# Side-chain choices for a minibinder against a C1q domain

The starting design was a 63-residue helical minibinder that lay across a β-sheet face of a C1q domain-containing protein from Cyprinoidei, touching it with its N-terminal loop and helices 1, 2 and 4. Every structure and binding outcome here was computed, with nothing measured experimentally.

Target sequence: MQSGSGHIGPFTTGITLTYRNVFTNIGNAYNPITGVFTAPLKGAYMFRVSVYGYGRGGTQASASIYKNGEHVVAAYDAQAQDQLNASNGVVLILEVGDVVYVRLGSGMRIHDNGSNHNTFSGFLLFPLR

Starting binder: EPFRYTKESEKIFKRFVSKFSKKEIKEVYENFLEYMKTPAVKFLSKSKLKFIEVLIKELKSRL

Predicted complex (target, then binder):
Amino acid sequence: MQSGSGHIGPFTTGITLTYRNVFTNIGNAYNPITGVFTAPLKGAYMFRVSVYGYGRGGTQASASIYKNGEHVVAAYDAQAQDQLNASNGVVLILEVGDVVYVRLGSGMRIHDNGSNHNTFSGFLLFPLR
Amino acid sequence: EPFRYTKESEKIFKRFVSKFSKKEIKEVYENFLEYMKTPAVKFLSKSKLKFIEVLIKELKSRL
């Protein structure tokens, strides 16, 4: 996610973020067009999101991990003076076909300065029966 | 690199397993060990294997 200005958002509605490269140990699980990670097998998976924002008061950096339409955890920073940095993660037990994705909340803004501060990763820790 | 060890990823994993009973910890540990025997693990980098070893050690300590 790079542009000349480096800013993404704010938008009046939440949007699903797409990442060109999602770090995963399962090569076919992430669709970079839709922004959706789909579990190919039942297991325990670790997901992490990091966000970077550059702004002055009033603009906040927040992105949240969702599973099957439900909010799970947020990476959020509302107190930035110059730079906003936040990360979070979760381990989820997923069934085959469960989907995981990252949403940028309405009114939120992130900044891509080419240093890979905005990342999403998901990998299988171990399969389950 | 999503599979390298970090203090944050260890914290996330510890939070996840802290909710499990001893029976559940044993089941997870055994599934993890079985996974490590599969051919899939030979494609993991050294940093990923180290992270997995940390996770297995954490599970074993809770048995």

Helix 1 set I12, F13 and F16 on a largely hydrophobic patch that included target M46, V90, V91, I93 and L125. Helix 2 covered target F126 through L128, and helix 4 reached target M46, F123 and L125. Each round was compared with the parent, meaning the best design up to that point.

## Along helices 1 and 2

Round 1 made the replacement N31Q, and predicted affinity fell. In the parent, N31 of helix 2 rested against target L128, in a loop just past a strand. Glutamine keeps the amide but adds a methylene, so its reach may have been unsuitable, although the variant had no reliable pose to confirm this.

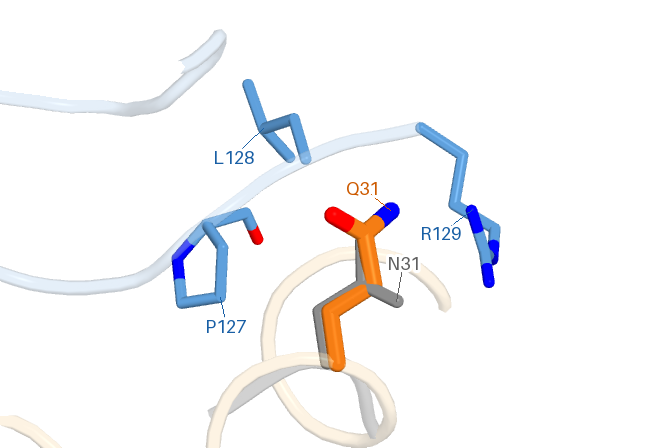
N31Q overlaid on the parent's pose, with the old side chain gray, the new one orange and target P127, L128 and R129 blue. Here and below, any dashes link polar atoms that lie close in one sampled model; only those that persist from model to model count as bonds in the text.

R15S, in round 2, was predicted to be deleterious. Binder R15 in helix 1 only grazed target N88 and G89, and the serine variant could not be placed with confidence. Such light contact explained little, though a short serine would probably not reach that strand.

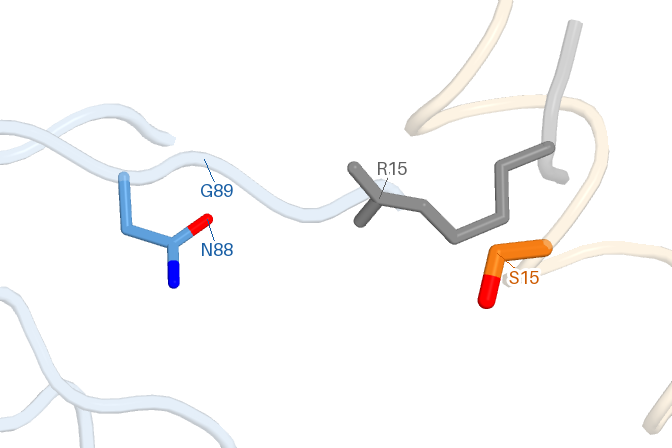
R15S beside target N88 and G89.

Predicted affinity also fell with I12V in round 3. Binder I12 sat in the heart of the helix 1 interface, against target M46, R48, G89 and V90. The variant's position was uncertain, but losing a carbon plausibly left this site underfilled.

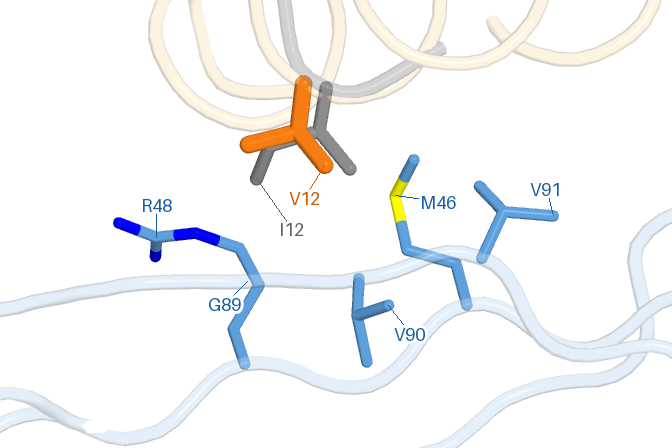
I12V among target M46, R48, G89, V90 and V91.

Round 4 tried F32H, which was predicted to be harmful. F32 in helix 2 had leaned on target F126, and no dependable pose emerged with histidine. A polar ring may have been a poor neighbor for that hydrophobic side chain.

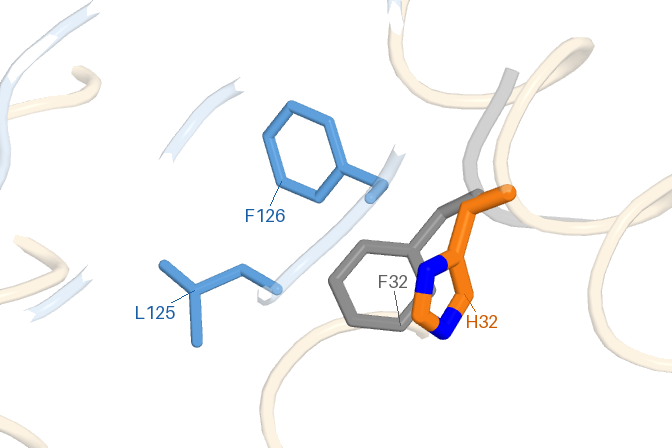
F32H next to target L125 and F126.

## The N-terminal loop and the patch around target M46

In round 5, P2D was predicted to be neutral and was not kept. The binder's proline had touched target F23 and S121, whereas aspartate made no lasting contact. That suggested the tip of the loop contributed little.

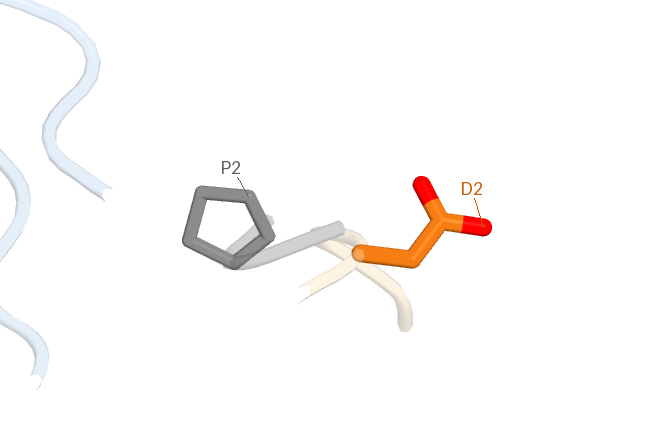
P2D, with the parent overlaid on the variant's pose.

F51I was predicted to be harmless in round 6, and the parent stayed as it was. F51 in helix 4 had contacted target M46 and F123, while isoleucine retained only F123. Binder F13 traded target L125 for M46 and V91, binder L55 picked up target F126, and binder I12 lost target R48. This repacking may have made up for the missing ring.

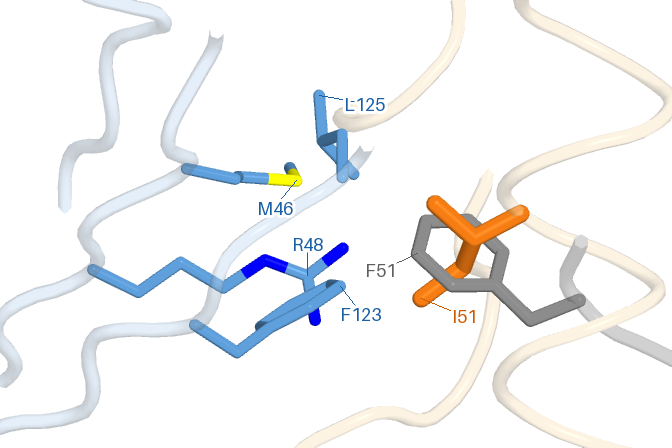
F51I with target M46, R48, F123 and L125.

Round 7 brought I12F, and predicted affinity fell. Isoleucine had fitted between target M46, R48, G89 and V90, but the phenylalanine variant had no convincing placement. Since both a smaller and a larger hydrophobic residue did worse, the site appeared to select for shape.

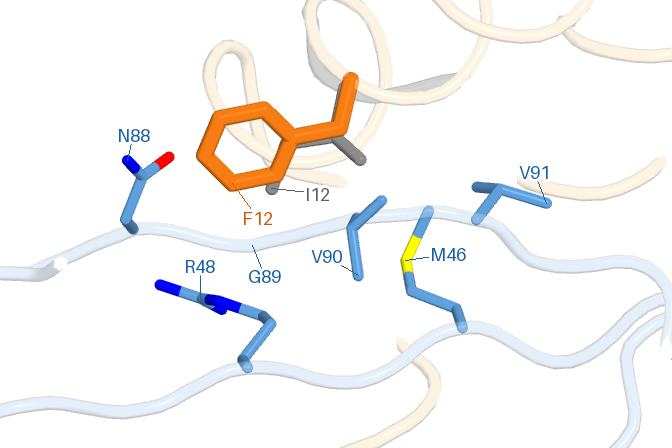
I12F facing target M46, R48 and the strand from N88 to V91.

## Around the rim of the interface

With N31F in round 8, predicted affinity was about unchanged, and the replacement was not adopted. A phenyl ring could in principle lie against target L128 as the asparagine had. The pose was too uncertain to show this, or to explain why phenylalanine fared better than glutamine.

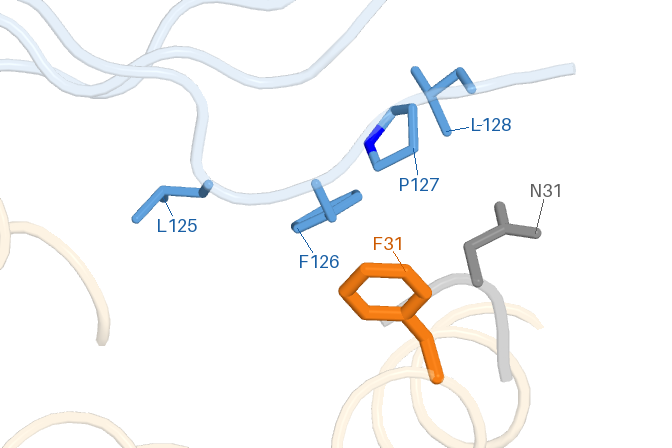
N31F near target L125, F126, P127 and L128.

F16L, in round 9, was predicted to be deleterious. F16 in helix 1 had covered target V91 and I93, and the leucine variant did not settle into a trustworthy pose. Hydrophobic character alone was apparently not enough at this position.

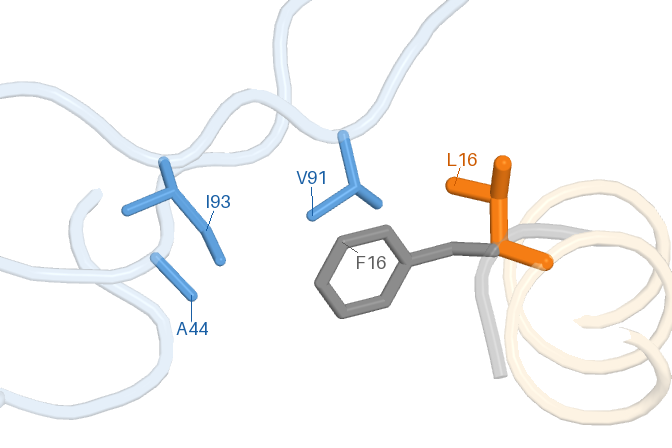
F16L superimposed on the parent's pose, by target A44, V91 and I93.

Predicted affinity fell in round 10 with E8A. Binder E8, early in helix 1, had lain against target R48. Alanine gives up both its length and a negative charge beside the arginine. Either loss could have mattered, and the variant's doubtful pose did not distinguish them.

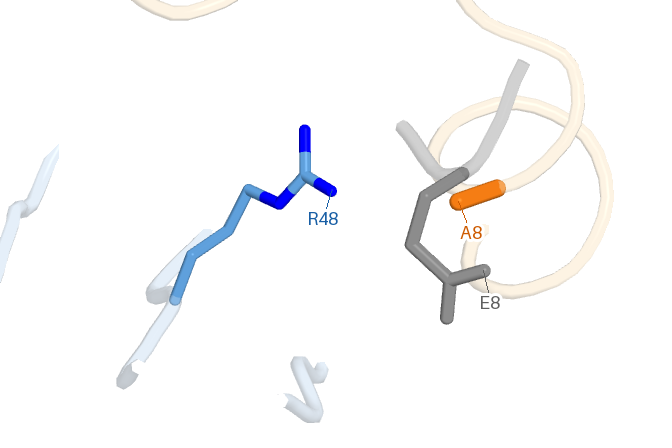
E8A beside target R48.

## Helix 2 over target F126

Round 11 introduced F32E, which was predicted to be harmful. The parent's ring contact with target F126 was removed, and no clear binding mode was found. Holding a carboxylate against a nonpolar surface would probably carry a desolvation cost.

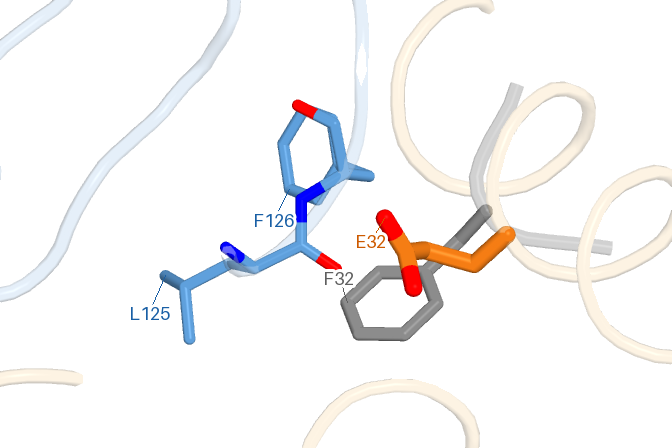
F32E overlaid on the parent's pose, with target L125 and F126.

For F32Y in round 12, predicted affinity fell as well. Tyrosine adds only a hydroxyl to the ring that had met target F126, yet the complex could no longer be modelled confidently. There may have been little room there for extra bulk or a buried polar group.

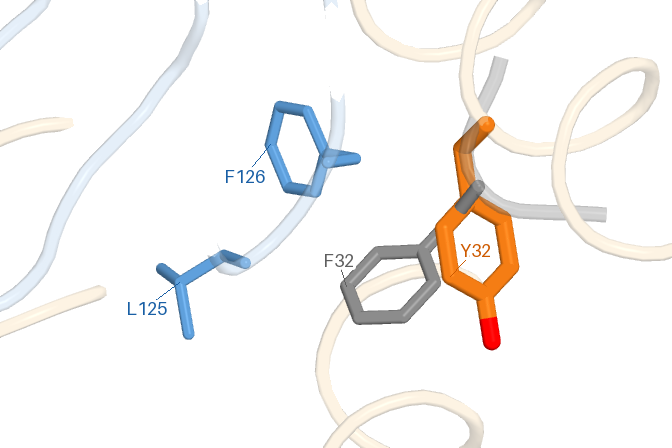
F32Y alongside target L125 and F126.

Y35M was predicted to be deleterious in round 13. About a turn further along helix 2, Y35 had rested on target F126 and P127. Flat aromatic rings pair well with phenylalanine and proline, and flexible methionine may have been a poor substitute, though its placement was unresolved.

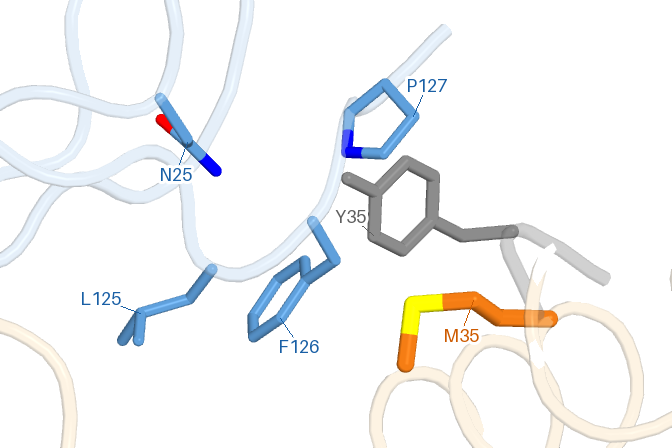
Y35M with target N25, L125, F126 and P127.

## Helix 1 along the target strand

Round 14 tested R15E, and predicted affinity fell. The parent's arginine had brushed target N88 and G89, while the glutamate variant lacked a credible pose. Together with R15S, this hinted that arginine's length or positive charge mattered more than its faint contacts implied.

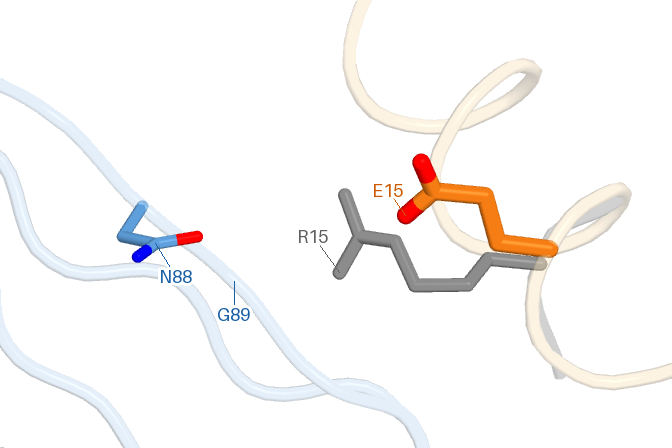
R15E placed on the parent's pose, near target N88 and G89.

Round 15 tested F16S, and predicted affinity rose. Where phenylalanine had covered target V91 and I93, serine kept contact with V91 and hydrogen-bonded to its backbone. Leucine's side chain cannot make that bond, which may account for their different outcomes.

The binder also shifted. Its F20 took up target I93, its F3 reached target L125, and its E27 formed a salt bridge with target K42. Contacts from binder P2, F13 and Y35 to target F23, L125 and F126, respectively, were lost. The benefit could therefore have come from the new seating as well as the hydrogen bond. The F16S variant became the parent.

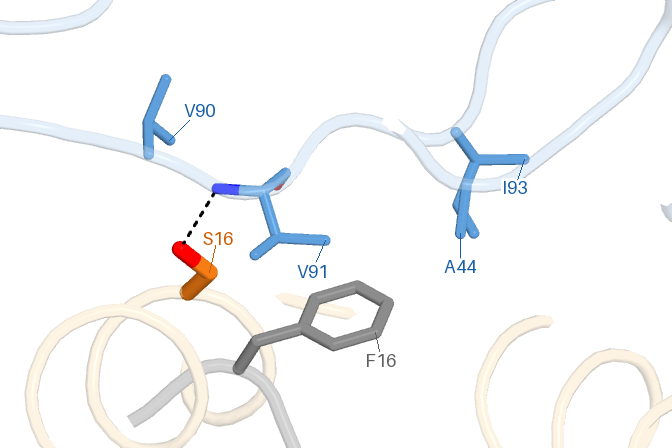
F16S with target A44, V90, V91 and I93.

## Helix 2 and the binder's periphery

With F32G in round 16, predicted affinity rose sharply. Phenylalanine had pressed against target F126, which glycine scarcely reached, and the new contacts appeared elsewhere. Binder S9 hydrogen-bonded to target R48, binder F13 met target M46, and binder P2 regained target F23. Meanwhile binder F3 lost target L125, and binder I12 lost target R48.

Glycine usually costs helix stability, but here removing the side chain may have let the rest of the binder settle better. Histidine, glutamate and tyrosine would all have left bulk in the way, although they were tried only without F16S. F32G joined F16S in the parent.

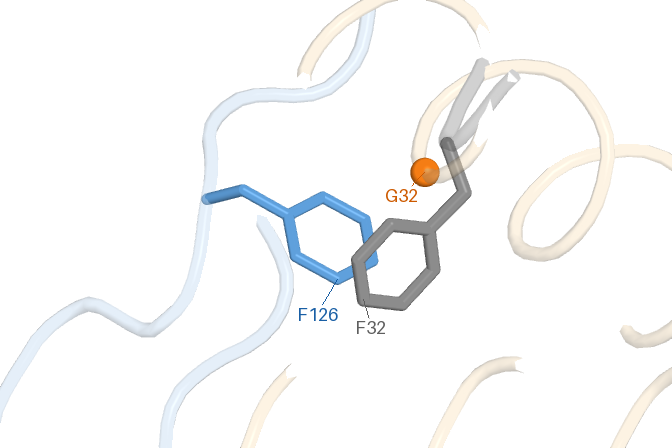
F32G opposite target F126.

R4K was predicted to be neutral in round 17 and was not carried forward. R4 in the binder's N-terminal loop had only skimmed target R48, and lysine had no persistent partner. Keeping the charge at so marginal a position presumably changed little.

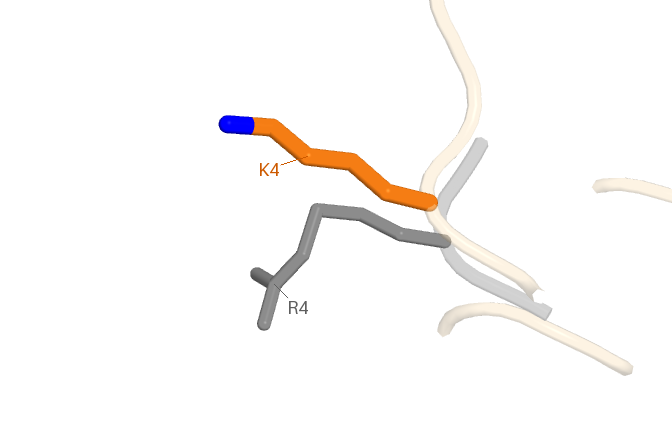
R4K in the binder.

In round 18, E53K was predicted to be harmless, leaving the parent in place. Neither side chain at this helix 4 position engaged the target consistently, which probably explained why a charge reversal was tolerated. Binder F3 gained a contact with target M46, without evident benefit.

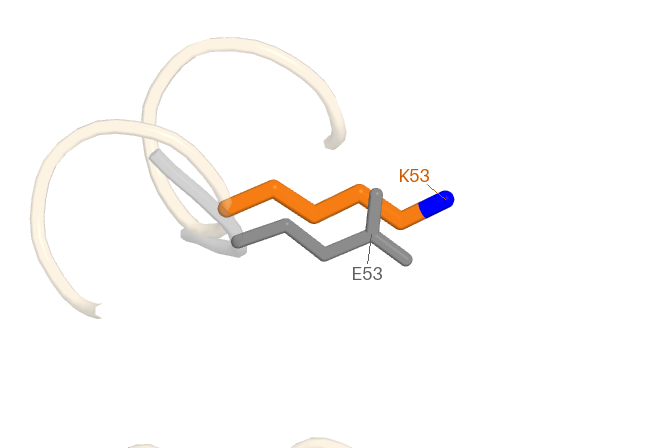
The old and new binder side chains of E53K.

Predicted affinity held steady with S61K in round 19, and it was not retained. Neither serine nor lysine, near the end of helix 4, made a stable contact with the target, so the added charge likely faced solvent.

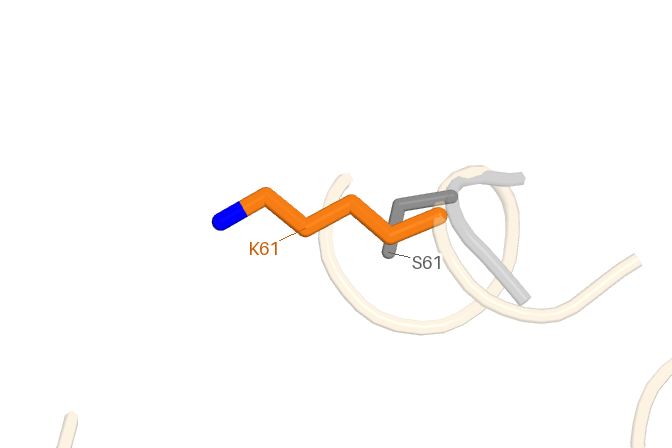
A close view of S61K in the binder.

## The whole interface

The best design carried F16S and F32G. Its predicted affinity was far above that of the start, and its interface was modelled with confidence.

Final binder: EPFRYTKESEKIFKRSVSKFSKKEIKEVYENGLEYMKTPAVKFLSKSKLKFIEVLIKELKSRL

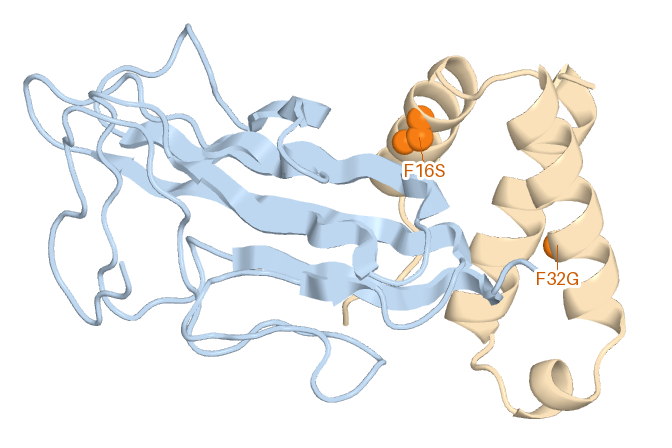
The final complex, with the target pale blue, the binder pale orange and the replacements F16S and F32G as orange spheres.

The predictions favored hydrophobic cover over the target's sheet. Binder I12 fitted against target M46, G89 and V90, supported by binder F13 and F51, and position 51 also accepted isoleucine. Binder F20 and V28 covered target I93, binder I52 and L55 met target F126, and aromatic binder Y35 lay on target F126 and P127. Of these, positions 13, 20, 28, 52 and 55 were never varied, so their importance rested on modelled contacts alone.

Around that core, the favored side chains were polar. In the final model, binder E8 hydrogen-bonded to target S87, binder S9 to target R48, and binder R15 to target N88 and the G89 backbone. Binder E27 paired with target K42, and binder N31 bonded to the backbone of target R129. Small residues were preferred at two binder positions: serine at 16, within reach of the target's V91 backbone, and, with that serine present, glycine at 32.

The predictions argued against resizing binder I12, trimming E8, giving up R15 or the Y35 ring, and using leucine at 16, glutamine at 31 or a bulky polar residue at 32. The replacements tried at binder positions 2, 4, 53 and 61 made little difference to predicted affinity.